Scientist: The target is a Regulator of ribonuclease activity B domain-containing protein from Actinomycetes, possibly just one domain of it.

Its sequence: MGLFKRRPPAPVTGHAGDDATLAQLVRLRVDLTRPRLWEHFLYCADAAGQRFLEARARHAGWDVAAVASGHGIVASRADLPVDASTVPEARTFFESLAAHVDGGEYDGWGAEGD

The starting 80-residue minibinder: SAREEIEELARALGLPDAVHFAGDDDVSIVVPPDAATDAVRELLARADARSRIYRRLRDVFERRPGRPTVFHHRFRAEEQ

In silico complex, binder last:
Amino acid sequence: MGLFKRRPPAPVTGHAGDDATLAQLVRLRVDLTRPRLWEHFLYCADAAGQRFLEARARHAGWDVAAVASGHGIVASRADLPVDASTVPEARTFFESLAAHVDGGEYDGWGAEGD
Amino acid sequence: SAREEIEELARALGLPDAVHFAGDDDVSIVVPPDAATDAVRELLARADARSRIYRRLRDVFERRPGRPTVFHHRFRAEEQ
């Protein structure tokens, strides 16, 4: 029975892509109870949309950089664990944000491993 | 197709085991800390900027931390 407890089970959110990504973090032995850098990628059609995304993400406590090409943001923070609680909350927030701008898309997220 | 693009990209990056599909619509990519080579940057600079996966990967490599990164991308109908 000890082998059943050597690796924590992967968190389950109900979103197939988020669950698959969380499972890869667990497979790599990442400690999801510890805060870590994670980044969210949003794209939009124009500079006005980008400014809207920047302001709203910063107001919600995210560090923001412009995407490398075109319009959009990379929103990041390092003070939260990345798990079955924080991932759905962030998805809801960023999907709603993207819906407010022309051409807005929330393309997904990434997290630093250990 | 978007799946073929991702598989070709993983091969070009020398990371054939980094790509993990979740059904037909989602992919998780494990990017090691030393993946941002000049060859990778040149590949991404020449890639079709309209491709959402290449756009996303360019931003990932621009912001690469010093540790492995796992990221998710969702395919959209227009990428098929």

How does the binder sit?

Colleague: Its third strand pairs with the target's strand at Trp109 and Ala111. Its third helix lies across target Phe41 and Tyr43, with arginines reaching acidic side chains, and its first two strands meet the target helix running through Thr21. The structures and binding effects are all computed estimates that experiments would have to confirm.

Scientist: Binder Ser28 hydrogen-bonds to target Thr21, while binder His72 pairs with target Trp109 and binder His73 grazes target Asp107. How does the S28T+H72A+H73D mutant fare against the start?

Colleague: It is predicted to fare worse, so the start remains the working design. Thr28 loses the hydrogen bonds, Ala72 loses the strand pairing, and Asp73 makes little contact. A loosened strand may be responsible, but no mutation is isolated.

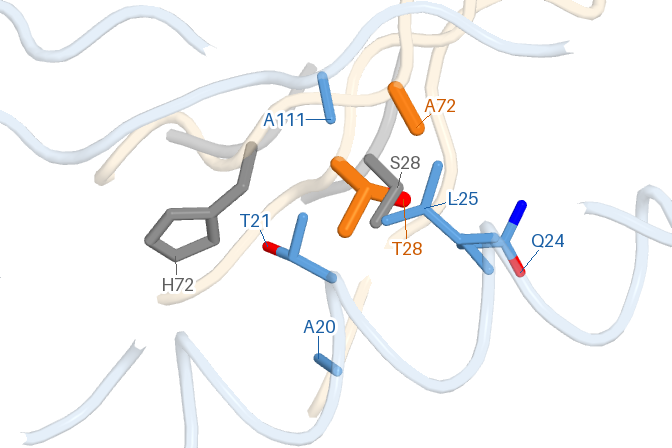
H72A and S28T near target Thr21 and Gln24, with the old binder overlaid on the new pose, old side chains gray, new ones orange and target residues blue. Here and below, any dashes link polar atoms that lie close in one sampled model; the text goes by what most predictions agree on, which may be fewer bonds.

Scientist: Binder Arg67 forms a salt bridge with target Glu112. Does R67M still hold on as well?

Colleague: No, it is predicted to hold less well. Methionine still touches Glu112 but is uncharged, which suggests that the salt bridge matters.

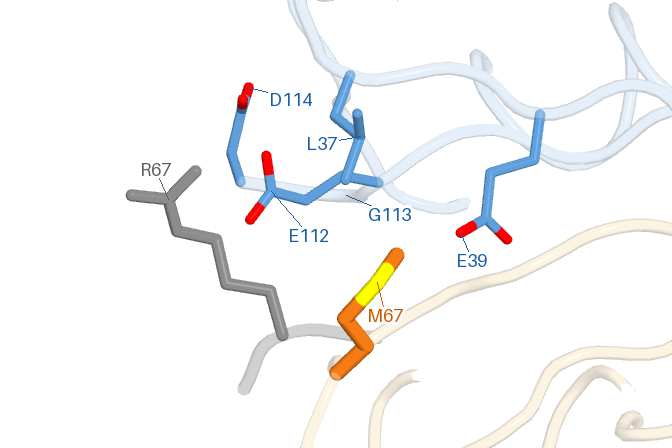
R67M near target Glu112.

Scientist: Binder Pro68 makes a backbone hydrogen bond with target Gly113. What does P68L do to affinity?

Colleague: It raises predicted affinity and joins the working design. Leucine keeps that bond and also rests against Gly113, so the extra packing may help.

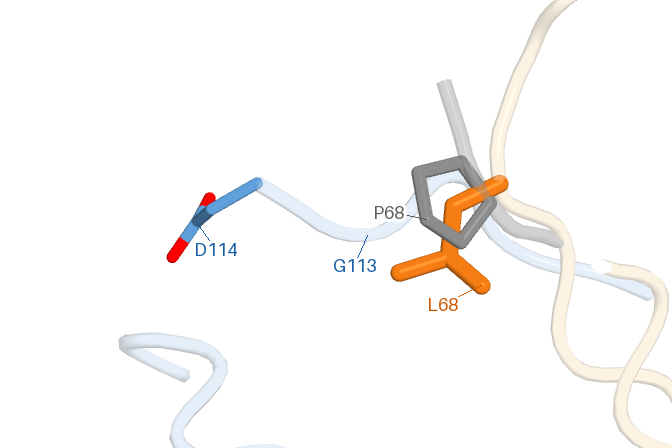
P68L beside target Gly113 and Asp114.

Scientist: Binder Ala18, in a loop, only brushes target Gln24. How does A18I compare with the working design?

Colleague: It fares far worse in the prediction. Isoleucine finds no lasting contact, and other binder residues let go of target Ala16, Gly17 and Arg27. Perhaps its branched bulk distorts the loop.

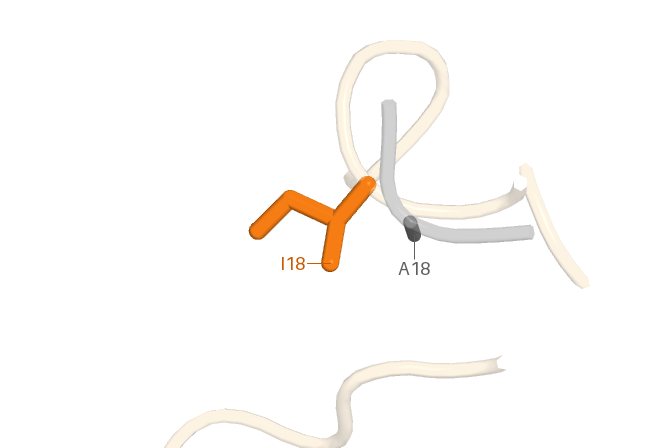
A18I in the binder.

Scientist: Binder Val70 pairs with target Ala111 and leans on target Gln24 and Leu25. Is the grip as good with V70W?

Colleague: No, the predicted grip is far weaker. Tryptophan adds target Thr21 and Leu28, but hydrogen bonds to target Arg27 and Trp109 disappear elsewhere. The large ring probably pushes the surfaces out of alignment.

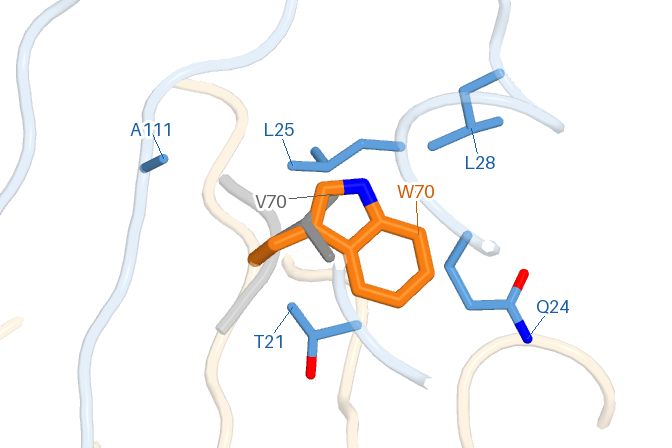
V70W among target Thr21, Gln24, Leu25 and Leu28.

Scientist: Next along the strand, binder Phe71 skims target Thr21, Trp109 and Gly110. How does F71I affect affinity?

Colleague: Computed affinity rises, and the mutation is kept. Isoleucine settles against Gly110, while target Gln24 trades its hydrogen bond with binder His20 for bonds with binder Ala18 and Ser28. Beta-branched residues favor strands, which may steady this one.

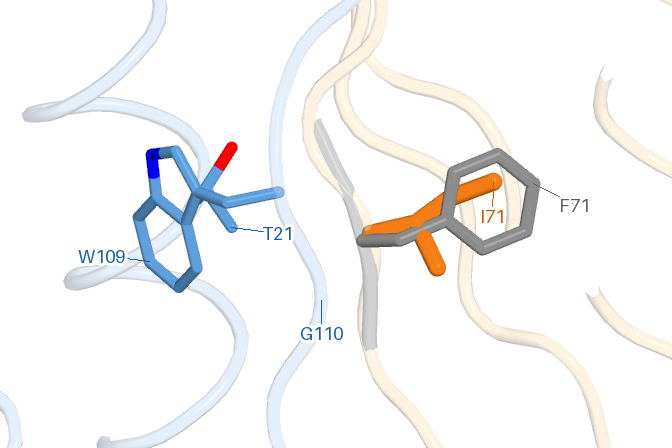
F71I near target Thr21, Trp109 and Gly110.

Scientist: Binder Ala22, on the first strand, sits against target Ala16. How does A22D fare?

Colleague: Far worse, by prediction. Aspartate still touches Ala16, but binder Asp17 and Ala18 lose their bonds to the target helix. A charge probably suits this small nonpolar contact poorly.

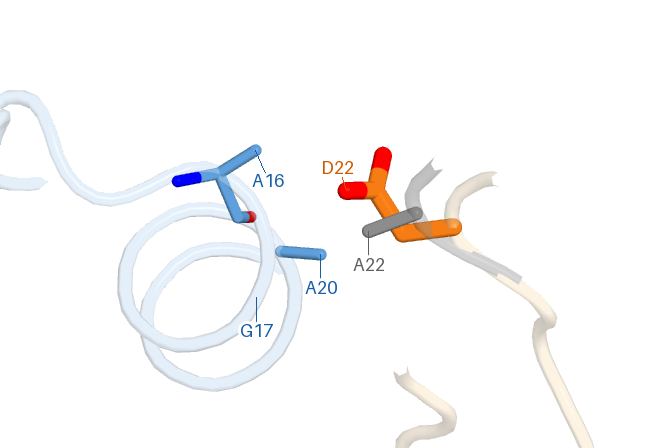
A22D beside target Ala16, Gly17 and Ala20.

Scientist: Binder His72 pairs with target Trp109 and also contacts target Gly17, Thr21 and Gly108. Does H72Q hold on as well?

Colleague: Yes, about as well in the model, so histidine stays. Glutamine keeps the pairing, drops Gly108 and hydrogen-bonds to target Arg91, apparently an even trade.

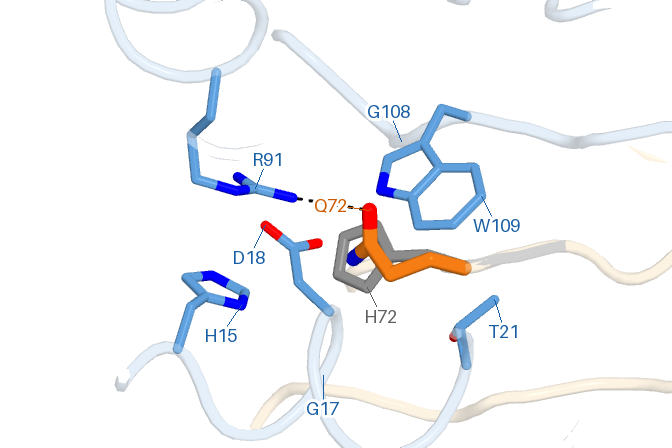
H72Q among target Gly17, Thr21, Arg91 and Trp109.

Scientist: Binder Asp26, Leu68 and Ile71 meet target Gly17, Gly113 and Gly110, respectively. What does D26H+L68N+I71S do to affinity?

Colleague: It sharply reduces predicted affinity. His26 adds target His15 and Asn68 keeps the backbone bond, but Ser71 hardly reaches Gly110. Replacing two helpful hydrophobic residues with polar ones is a plausible cause, though the effects are inseparable.

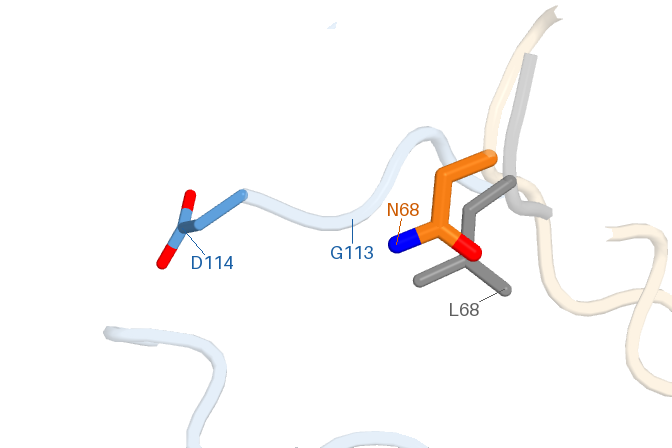
L68N beside target Gly113 and Asp114.

Scientist: Binder Val70 now rests on target Leu25 and still pairs with target Ala111. How does V70I fare?

Colleague: It is predicted to fare worse. Isoleucine reaches target Leu28, but binder Arg55 loses target Tyr43 and Asp107. Together with the tryptophan result, this suggests little room beyond valine.

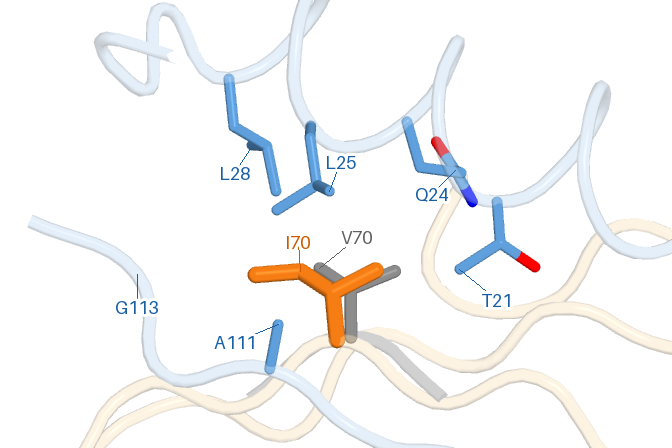
V70I near target Leu25, Leu28 and Ala111.

Scientist: Binder Asp26 touches target Gly17, and binder Arg52 forms salt bridges with target Glu105 and Asp107. Binder Arg56 lies on target Phe41 and bonds to the target backbone at Asp107 and Trp109. Does D26W+R52Q+R56A keep its hold?

Colleague: No, the modelled hold is far weaker. Trp26 adds target His15 and Asp107, Gln52 meets target Tyr43, and Ala56 retains Phe41. The arginines' salt bridges and hydrogen bonds vanish, a likely cost, although tryptophan may contribute.

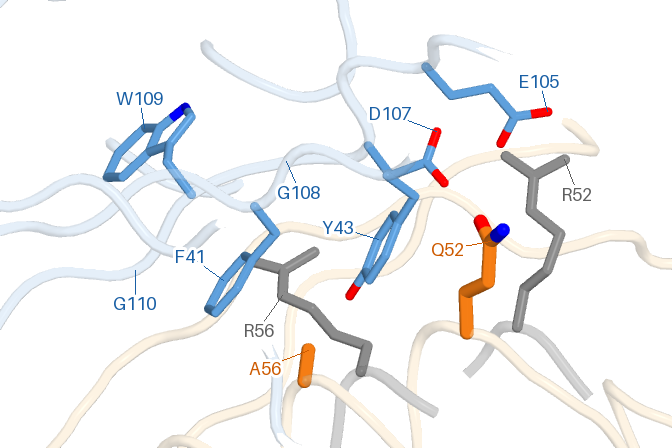
R56A and R52Q near target Phe41, Tyr43, Glu105 and Asp107.

Scientist: Binder Arg63 has a salt bridge to target Glu39 and contacts target Val74 and Ser76. What happens to affinity with R63H?

Colleague: Predicted affinity is about unchanged, and arginine stays. Histidine keeps Val74 and bonds to the backbone of target Ala66, so this salt bridge seems replaceable.

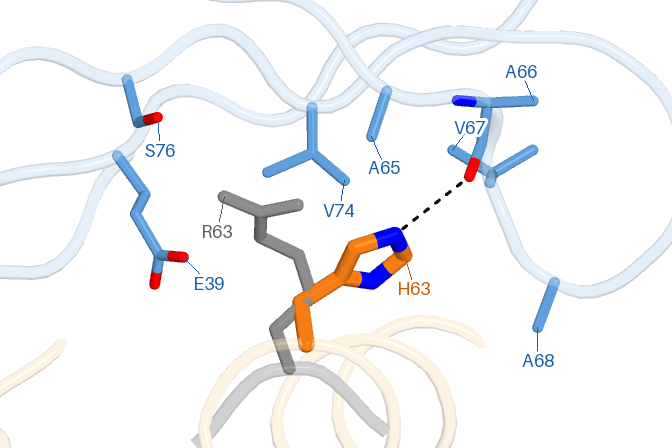
R63H near target Glu39, Ala66 and Val74.

Scientist: Binder Val27, on the second strand, scarcely meets target Thr21. How does V27Y compare?

Colleague: The prediction is far worse. Tyrosine has no stable target contact, and its binder neighbor Ser28 loses target Ala20 and a bond to target Gln24. The ring may disturb the binder's own packing.

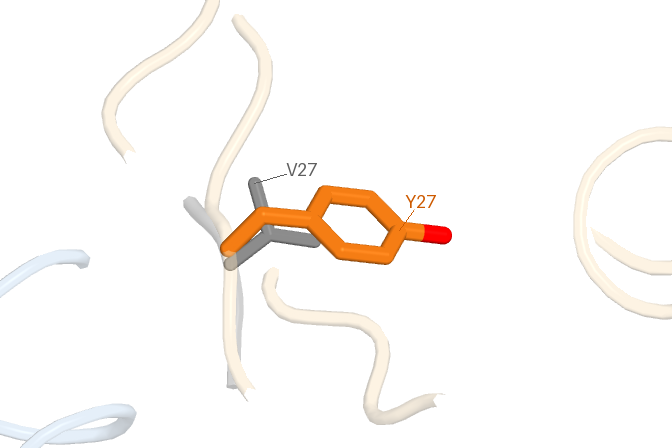
V27Y in the binder.

Scientist: Binder Asp59 touches target Phe41 and Val67 and hydrogen-bonds to target Tyr43 and Ala68. Binder Arg64 touches target Leu37 and forms a salt bridge with target Glu39, and binder His72 pairs with target Trp109. Does D59H+R64H+H72Q hold on as well?

Colleague: Yes, and even better by prediction, so all three enter the working design. His59 hydrogen-bonds to target Glu39 and lies against target Phe41 and Val74. His64 bonds to target Glu39 and Glu112, and Gln72 to target Arg91. Since H72Q alone is about neutral, the histidines' bonding around Glu39 may explain the gain, but neither is tested separately.

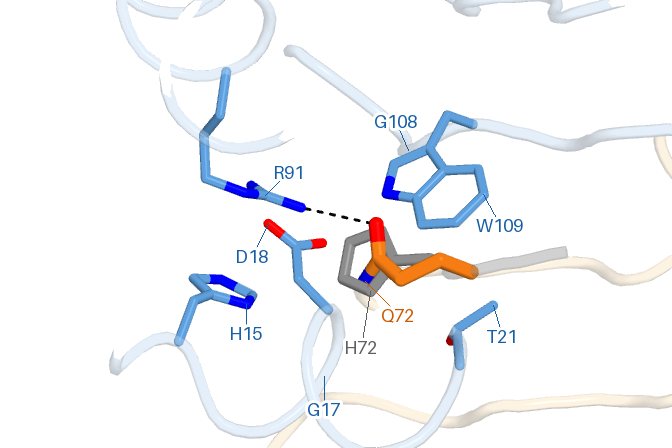
H72Q near target Thr21, Arg91 and Trp109.

Scientist: Binder Gln80, at the C-terminus, has no persistent target contact. What does Q80R do to affinity?

Colleague: It reduces computed affinity. Arginine finds no partner either. Binder Arg55 and Arg56 lose some interactions, but the contacts don't explain how the tail would cause that.

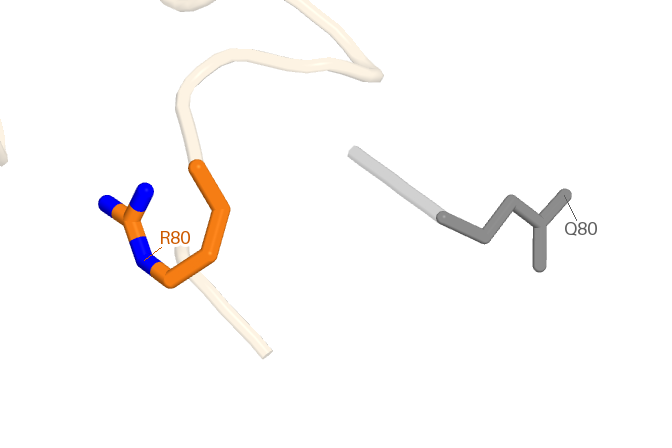
Q80R, with the old binder overlaid on the new pose.

Scientist: Binder Glu5 and Val40, in the first two helices, don't engage the target, while binder Ser28 touches target Ala20 and bonds to target Thr21. How does E5W+S28T+V40S fare?

Colleague: About equally in the prediction, and it isn't carried forward. Trp5 and Ser40 stay out of the interface. Thr28 bonds to Thr21 in this mutant, so its hydroxyl seems able to stand in for serine's.

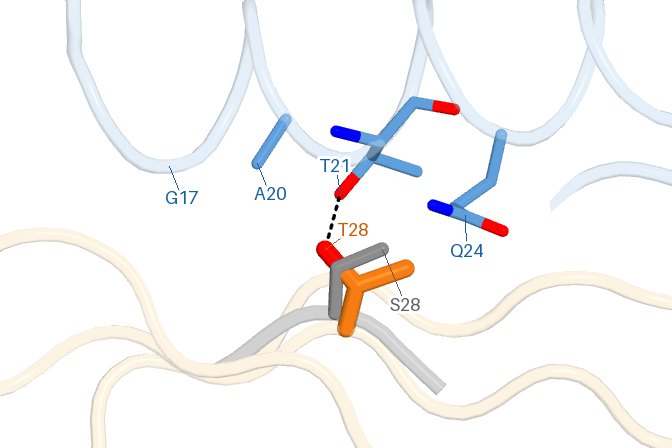
S28T beside target Ala20, Thr21 and Gln24.

Scientist: Binder Gly23 grazes target Ala16, binder His59 bonds to target Glu39, and binder Arg74 pairs backbones with target Asp107. Is the hold as good with G23Y+H59Y+R74L?

Colleague: No, it is expected to be much weaker. Both tyrosines keep their predecessors' contacts, but Leu74 loses the pairing. The strand may fray there, though any of the three could be responsible.

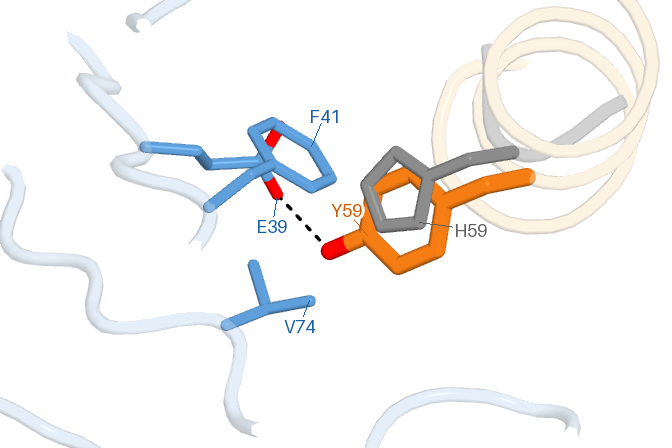
H59Y near target Glu39, Phe41 and Val74.

Scientist: Binder Ala77 sits in a loop without a steady target partner. How does A77P affect affinity?

Colleague: It leaves predicted affinity about the same, so alanine stays. Proline also remains clear of the target, and the loop presumably tolerates its stiffness.

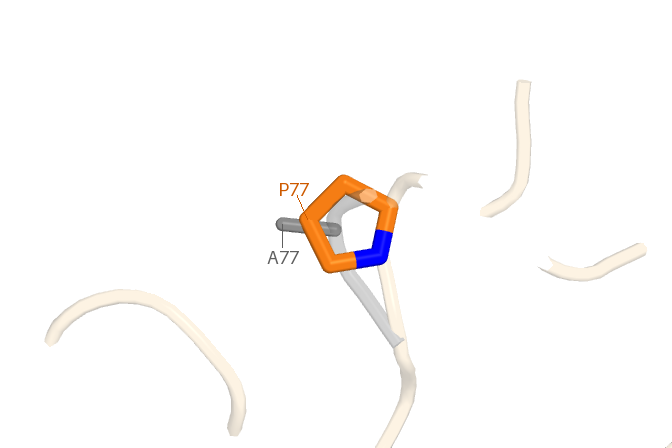
A77P in the binder.

Scientist: Which design comes out best overall?

Colleague: The one carrying D59H+R64H+P68L+F71I+H72Q. It is predicted to bind far better than the start, with a confidently modelled interface.

Its sequence: SAREEIEELARALGLPDAVHFAGDDDVSIVVPPDAATDAVRELLARADARSRIYRRLRHVFERHPGRLTVIQHRFRAEEQ

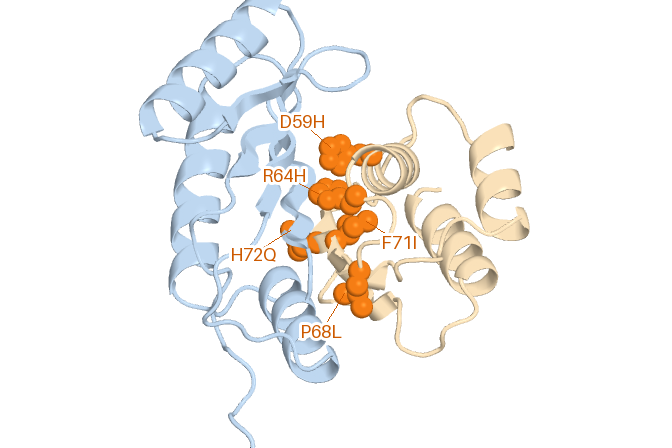
The whole final complex, with the target pale blue, the binder pale orange and side chains that differ from the start as orange spheres.

Scientist: So what does this target want from a binder?

Colleague: The predictions favor continuous backbone pairing, with binder positions 68, 70, 72 and 74 meeting target Gly113, Ala111, Trp109 and Asp107. Along that binder stretch they prefer leucine at 68, valine at 70 and isoleucine at 71, and accept histidine or glutamine at 72.

For the acidic surface, they favor binder arginines at 52 and 56 near target Glu105 and Asp107, another at 67 against target Glu112, and histidines at 59 and 64 around target Glu39. Of these, only Arg67 is supported by a single mutation. Facing the target helix, they favor a small nonpolar residue at binder position 22, and the best design keeps a hydroxyl at 28.

On the binder, they argue against negative charge at 22, anything bigger than valine at 70, arginine at 80, and added bulk at 18 or 27, where even a side chain that hardly meets the target can greatly weaken predicted binding.